Side chains at the interface of a minibinder with a UPF0102 protein

The target was the UPF0102 protein BN977_05528 from Actinomycetota.

Target sequence: METWSRAEIGALGERLAVEHLQSLGLRVLQRNWRCRYGELDVIAAEGATVVFVEVKTRTSDAFGGVAQAVSPVKVRRLRRLAGLWLAQQDRSWAGVRIDVIGVRIGRTRVPELAHLRGVG

Starting binder: MIIITIEENSKGKYNVYYAVPANPKTNDKTIAKYRRHGYELIKHTDEVLVFIKEIAASDLMDFVENLKDL

Here is the predicted structure of the unmutated complex.
């Protein structure tokens, strides 16, 4: 773990999350979208449903990050950001969903991924 | 990689799935371990074991906060 920067850990976690979403048949539309109010980590399509995915990468000693990502305050913030992204699109979507993916790296030989579908 | 999926079911409860890499040398031990924690095996292929457990909505946040290796 000491050989990996925080940026490298985050990039690996996002890559694992994207690969997981793709294995489920989702198509990634955009990553790391930013506006003045914040950012959205991954935006993907599952058929006619757009899915906004928050990705939290953790080490073995950073357990609480996933729980914080599903707090009412965070979900409301994600929902607002999703609305701003949707307002910029030329199409409509039949459904909107917010997901959280936690990725645990480093203390085991096998990474772990937790995917919370539909947190808000 | 172990993949945990959590989603609401039609009853307003939550299904928790564990997808665990299959290994012929350890499958029996893995199955016994997950059953001890209240999971049911629903898929067994050469590549993956999939386990399911249902939890009440009131237990979701505690479950997520205590999420860790079995």
């Amino acid at each position: 773990m000491e050989t990996w920067s925080r940026a490298e850990i985050g990039a690996l976690g996002e890559r694992l999350a994207v690969e997981h979403l793709q294995s489920l048949g989702l198509r990634v539309l955009q990553r790391n979208w930013r506006c003045r109010y914040g950012e959205l980590d991954v935006i993907a399509a599952e058929g006619a449903t757009v899915v906004f995915v928050e990705v939290k990468t953790r080490t073995s000693d950073a357990f609480g990050g996933v729980a914080q990502a599903v707090s009412p305050v965070k979900v409301r913030r994600l929902r607002r950001l999703a609305g701003l992204w949707l307002a910029q699109q030329d199409r409509s979507w039949a459904g909107v969903r917010i997901d959280v993916i936690g990725v645990r790296i480093g203390r085991t030989r096998v990474p772990e991924l937790a995917h919370l579908r539909g947190v808000g | 990689m172990i993949i945990i999926t959590i989603e609401e079911n039609s009853k307003g409860k939550y299904n928790v799935y564990y997808a665990v890499p299959a290994n012929p040398k350890t499958n029996d031990k893995t199955i016994a371990k997950y059953r001890r924690h209240g999971y049911e095996l629903i898929k067994h292929t050469d590549e993956v074991l999939v386990f399911i457990k249902e939890i009440a909505a009131s237990d979701l946040m505690d479950f997520v906060e205590n999420l860790k290796d079995l």

All structures and binding outcomes described here came from a model, and none was measured.

The first variant was V64A+K68I. Binder Val64, in the second helix, rested against target Val66, Ala67 and Leu116, while Lys68, in the following loop, grazed target Arg104. What the pair did was reduce predicted binding, so the starting binder remained the working design. Ile68 lay against target Arg104 and Glu112, but Ala64 reached only target Ala67. The hydrophobic packing lost at position 64 may have outweighed any gain at 68.

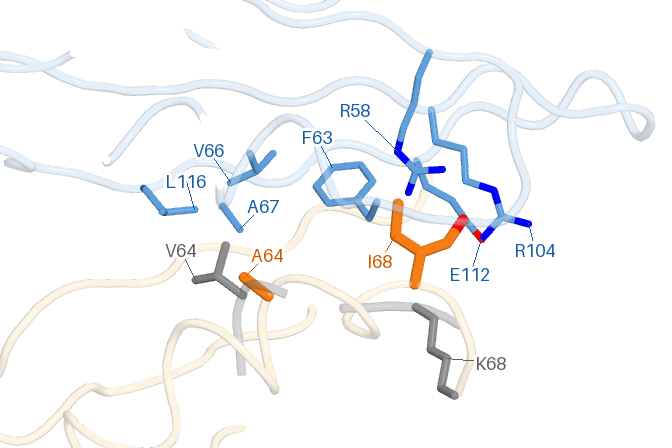
V64A+K68I near target Val66, Ala67, Arg104, Glu112 and Leu116, with old side chains gray, new ones orange and target residues blue. These views use one predicted model apiece and draw its polar contacts as dashes; the text follows the consensus of the predictions, so the two can differ.

In I2R+N66I, binder Ile2, just ahead of the first strand, had touched target Glu112 and shared a backbone hydrogen bond with Leu113; binder Asn66 had no lasting target contact. Predicted affinity registered as about level, and the pair was not kept. Arg2 formed a salt bridge with target Glu112, while binder Asp69 lost both its salt bridge to target Arg104 and its closeness to the like charge of Glu112. These electrostatic changes may have canceled.

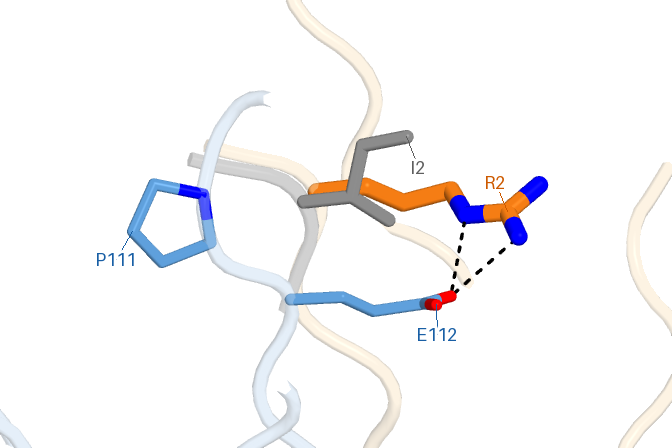
I2R beside target Pro111 and Glu112.

E65H+L67W changed binder Glu65, a helix residue lying against target Ala67, and Leu67, a loop residue against target Phe63. If these mutations were made, binding would be expected to stay much the same, and they were set aside. His65 kept the old contact and Trp67 extended to target Glu112, but binder Val64 came away from target Leu116, perhaps offsetting the added surface.

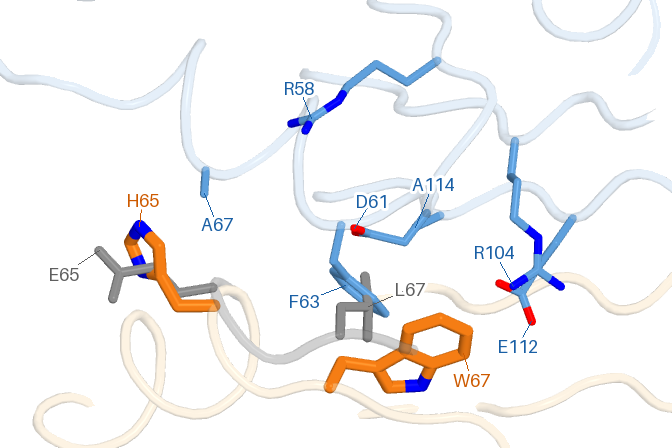
E65H+L67W with target Phe63, Ala67 and Glu112.

I2K+I6V altered binder Ile2, beside target Glu112, and Ile6, a first-strand residue that covered target Leu116 and made backbone hydrogen bonds to His115 and Arg117. Per the model, binding moved sharply upward, and this variant became the working design. Lys2 added a salt bridge to target Glu112 while still packing against it, which arginine had not done. Val6 retained the contacts of isoleucine, and binder Ile4 now reached target Phe63. Lysine plausibly suited the glutamate in both charge and shape, but neither mutation was tried alone.

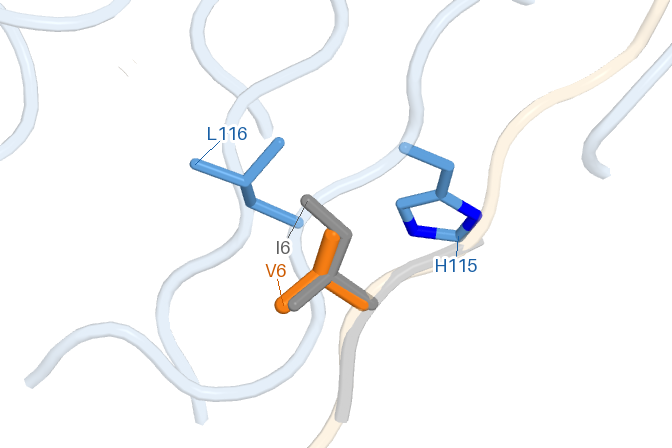
I6V next to target His115 and Leu116.

L60Y replaced binder Leu60, in the second helix, which had no persistent contact with the target. Predicted affinity turned out higher, and the mutation was carried forward. Tyr60 brushed target Val70, Leu116 and Val119. Its longer, aromatic side chain probably reached a hydrophobic patch that leucine could not, although the contact was light.

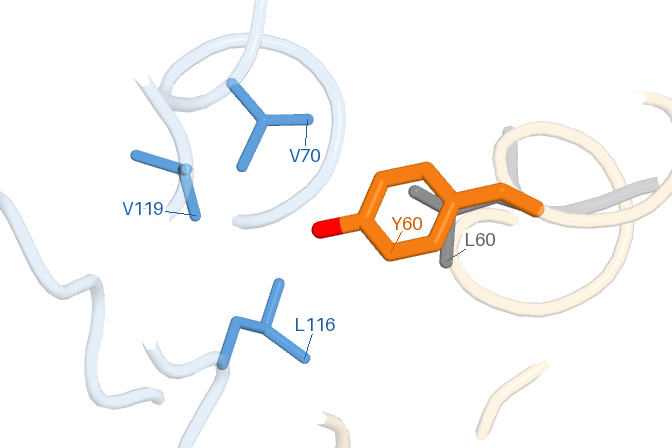
L60Y facing target Val70, Leu116 and Val119.

L67I exchanged binder Leu67, still against target Phe63, for its isomer. The prediction was a probable wash, and leucine stayed. Ile67 left target Phe63 and only skimmed Ala114, which suggested that the contact with the phenylalanine contributed little.

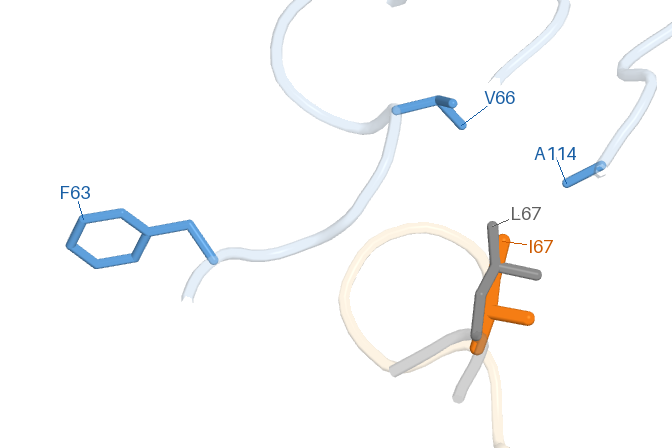
L67I among target Phe63, Val66 and Ala114.

I3V+E7I changed the binder's first strand, where Ile3 sat against target His20 and Leu113, and Glu7 lay along target Arg117 in a salt bridge. Its effect was to weaken modelled binding, and it was dropped. The shorter Val3 hardly reached its neighbors, and Ile7 kept the packing but could not pair with the arginine's charge. Either loss could have been responsible.

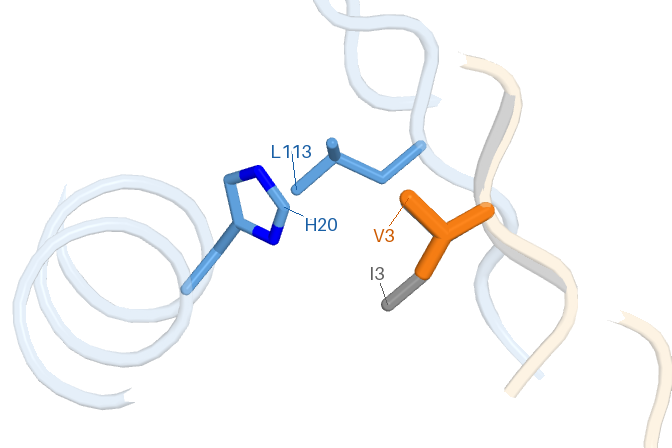
I3V with target His20 and Leu113.

I3L+Y60N again replaced binder Ile3, against target His20 and Leu113, along with Tyr60, at the edge of target Val70, Leu116 and Val119. Computed affinity was marked far down, so the working design stood. Leu3 kept the same partners, Asn60 made no stable contact, and binder Ile4 lost target Phe63. A short polar side chain probably suited the hydrophobic patch poorly, and leucine, which favors strands less than isoleucine does, may have added to the cost.

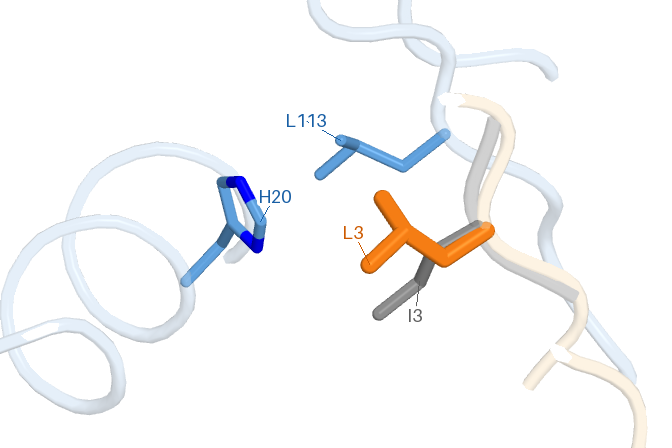
I3L beside target His20 and Leu113.

I3M changed only binder Ile3, the neighbor of target His20 and Leu113. If this mutation were made, binding would be expected to suffer badly, and it was not adopted. Met3 touched target His20 but no longer Leu113. Isoleucine branches at its beta carbon, which favors an extended backbone, so a flexible methionine may have loosened the strand as well as fitting differently.

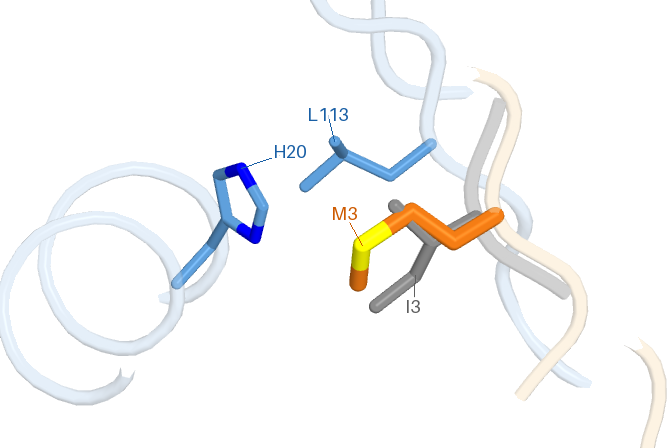
I3M near target His20 and Leu113.

I4W+V6T acted on the middle of the same strand. Binder Ile4 touched target Phe63 and Ala114, with backbone hydrogen bonds to Leu113 and His115, and binder Val6 covered target Leu116. In the model, binding fell steeply relative to the working design, and the pair was discarded. The backbone bonds survived and Thr6 still met target Leu116, but Trp4 kept Ala114 without Phe63. Tryptophan may have been too bulky, or the threonine hydroxyl unwelcome against a leucine.

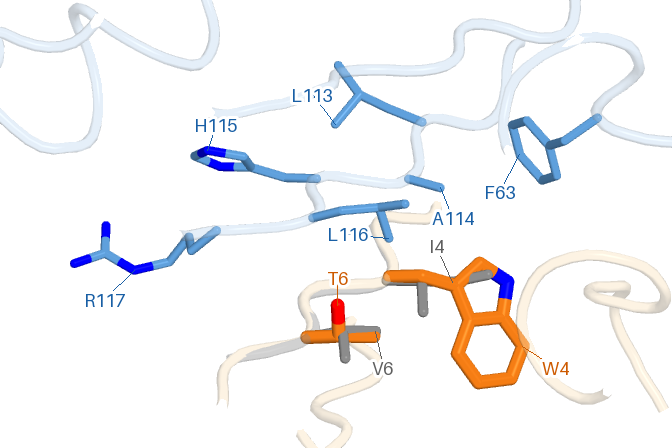
I4W+V6T along target Leu113 to Arg117, with Phe63 also drawn.

M1Y+L67F put aromatic rings near both ends of the binder, where Met1 had touched target Pro111 and Leu113, and Leu67 target Phe63. Predicted affinity came out much lower, and neither mutation was kept. Tyr1 held target Pro111 but traded Leu113 for Leu16 and Val110, and Phe67 added target Ala114. Elsewhere, binder Met61 gained target Ala67 and binder Ile4 lost target Phe63. With contacts both gained and lost, the size of the drop had no clear explanation.

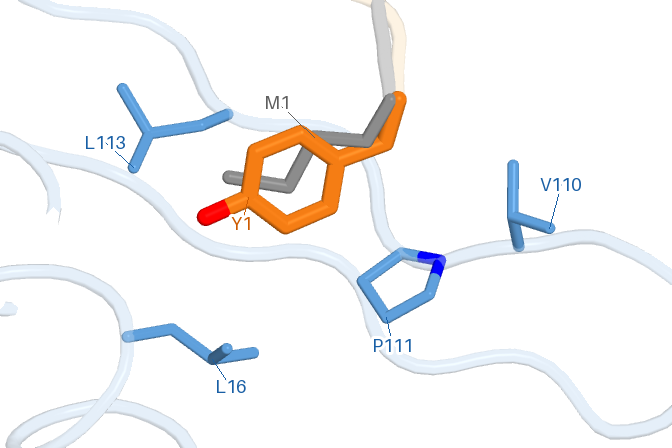
M1Y with target Leu16, Val110, Pro111 and Leu113.

E40K+K68F changed binder Glu40, a third-strand residue without regular target contact, and Lys68, which only grazed target Asp61 and Arg104. The model indicated an improvement, and both mutations entered the working design. Lys40 stayed off the target, whereas Phe68 settled against target Arg104, Glu112, Leu113 and Ala114. Binder Leu67 shifted from target Phe63 to Val66 and Ala114, and binder Met61 gained target Ala67, while binder Ile3 and Ile4 lost their packing against target Leu113 and Phe63, respectively. Replacing a positive charge near an arginine with a well-packed ring seemed the likelier cause, though a contribution from Lys40 could not be excluded.

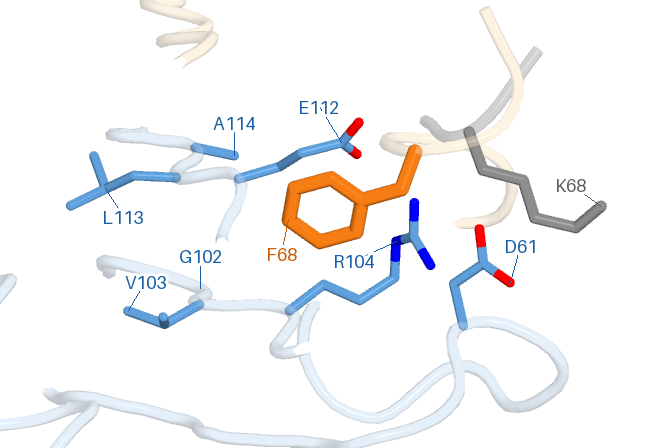
K68F amid target Arg104, Glu112, Leu113 and Ala114.

Y60V shortened binder Tyr60, which lightly touched target Val70, Leu116 and Val119. What it did was lower predicted binding, so tyrosine stayed. Val60 had no lasting target contact, like leucine and asparagine before it. Hydrophobic character alone appeared insufficient here without the length to reach the patch.

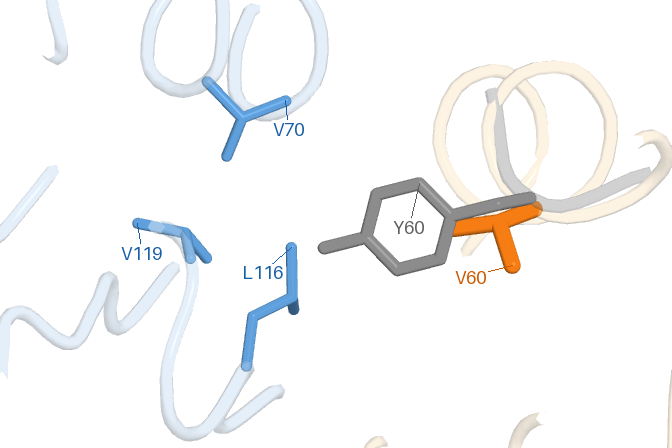
Y60V opposite target Val70, Leu116 and Val119.

R35E+L67I reversed the charge of binder Arg35, a first-helix residue outside the interface, and replaced Leu67, now against target Val66 and Ala114. Computed affinity read essentially flat, and the working design was unchanged. Glu35 made no regular contact, Ile67 kept only target Ala114, and binder Phe68 picked up target Gly102 and Val103. Position 67 again seemed to tolerate either isomer.

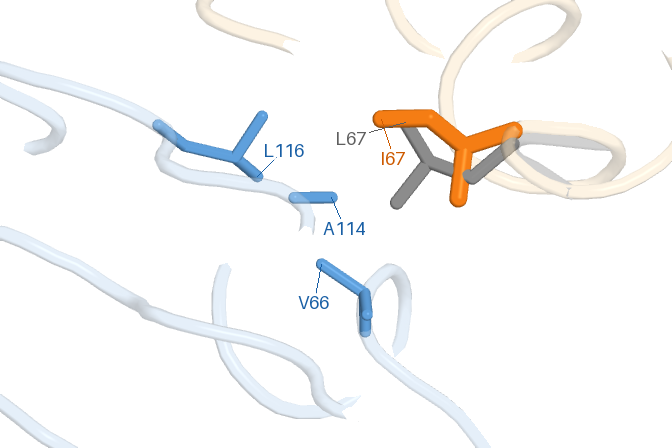
L67I near target Val66, Ala114 and Leu116.

V6E introduced a charge at binder Val6, which covered target Leu116 and paired with the backbone of His115 and Arg117. Were this mutation made, binding would be severely compromised according to the prediction, and it was rejected. Glu6 still touched target Leu116 and hydrogen-bonded to the backbone of Arg117, but the regular strand pairing at this position was gone. Binder Thr5 and Glu7 also lost target Arg117, salt bridge included. A carboxylate in a hydrophobic site probably unsettled this end of the strand.

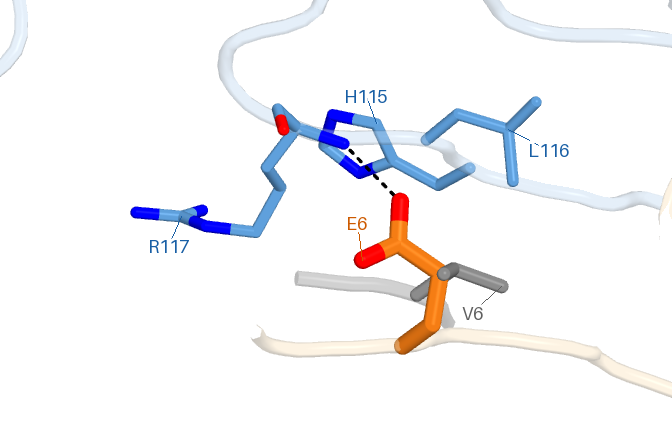
V6E with target His115, Leu116 and Arg117.

K2L+I4F replaced binder Lys2, salt-bridged to target Glu112, and Ile4, resting on target Ala114. Per the model, binding moved far downward, and the pair was left out. Leu2 still lay against target Glu112 and added a backbone hydrogen bond to Pro111, but the salt bridge disappeared; Phe4 kept the contacts of isoleucine. The lost charge pair may have mattered, and so may the ring, since the variant with tryptophan at position 4 had also fared very poorly.

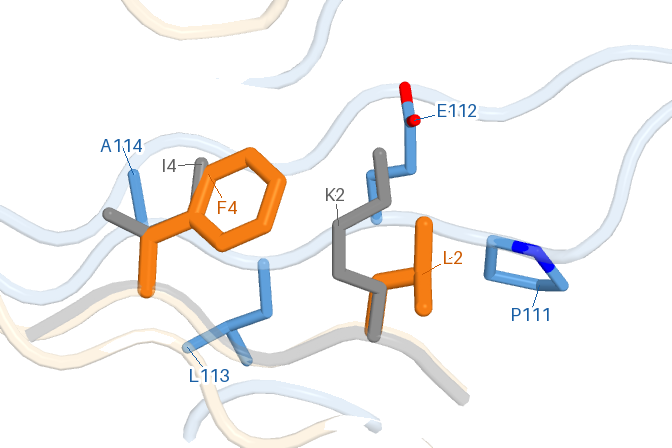
K2L+I4F along target Pro111, Glu112, Leu113 and Ala114.

Y60F+F68P changed binder Tyr60, which skimmed target Val70, Leu116 and Val119, and Phe68, seated on target Arg104, Glu112, Leu113 and Ala114. Modelled affinity turned out lower, and the variant was not retained. Phe60 still brushed target Val70 and Leu116, but Pro68 had no stable contact. Binder Leu67 returned to target Phe63, and binder Met1 and Glu65 regained target Glu112 and Ala67, respectively. Losing the ring at 68 was probably the main cost, although the missing hydroxyl at 60 was not tested separately.

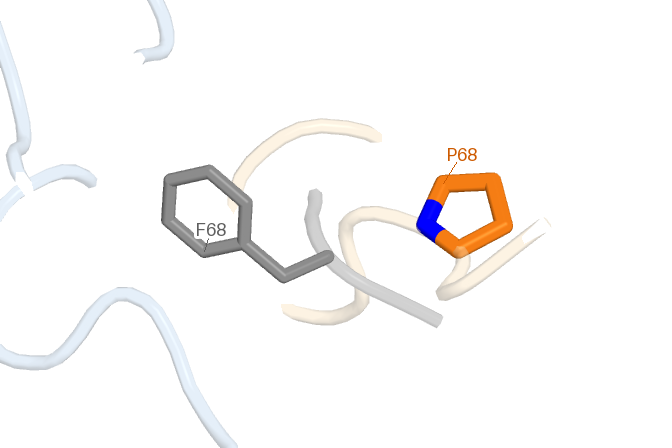
F68P, with the old binder laid onto the new pose and no target residue near enough to draw.

V6I+D69V restored isoleucine in place of binder Val6, over target Leu116, and replaced loop residue Asp69, which by then had no consistent target contact. The predicted result was a wash, and the working design stayed as it was. Ile6 made the same contacts as valine, Val69 stayed off the target, and binder Ile3 regained target Leu113. Position 6 seemed to accept either side chain, hinting that the earlier gain from I2K+I6V owed more to lysine, though the surrounding sequence differed.

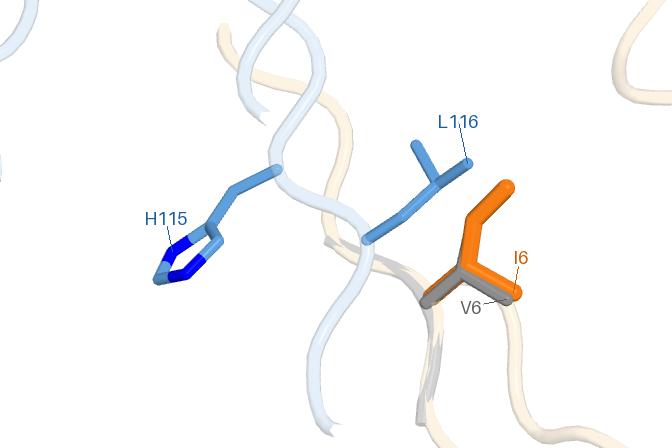
V6I beside target His115 and Leu116.

The best design overall carried I2K+I6V+E40K+L60Y+K68F. It was predicted to bind far better than the starting binder, and its interface was modelled with confidence.

Final binder: MKIITVEENSKGKYNVYYAVPANPKTNDKTIAKYRRHGYKLIKHTDEVLVFIKEIAASDYMDFVENLFDL

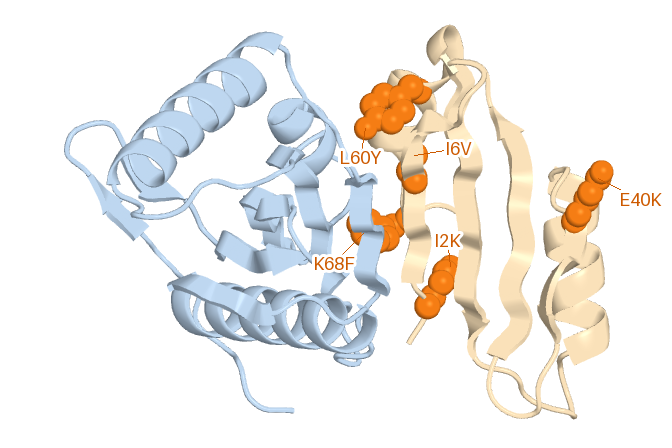
The whole final complex, with the target pale blue, the binder pale orange and side chains that differ from the start as orange spheres.

The predictions favored a binder whose first strand paired, backbone to backbone, with target Leu113, His115 and Arg117. Along it they preferred beta-branched hydrophobic residues: isoleucine at binder position 3 against target His20, isoleucine at 4 against target Ala114, and valine or isoleucine at 6 against target Leu116. Complementary charges flanked this stretch, with binder Lys2 meeting target Glu112 and binder Glu7 meeting target Arg117. The binder's second helix and final loop supplied the rest, with Met61, Val64 and Leu67 covering the target helix around Val66, Ala67 and Val70. Here the predictions favored tyrosine at binder position 60, reaching toward target Val70, Leu116 and Val119, and probably phenylalanine at 68, lying across target Arg104 and Glu112 to Ala114.

The clearest things to avoid in the binder, on these predictions, were methionine at 3, glutamate at 6 and a short side chain such as valine at 60. Paired mutations also argued, less directly, against aromatic rings at 1 or 4, alanine at 64, proline at 68 and removal of the charge at 2 or 7.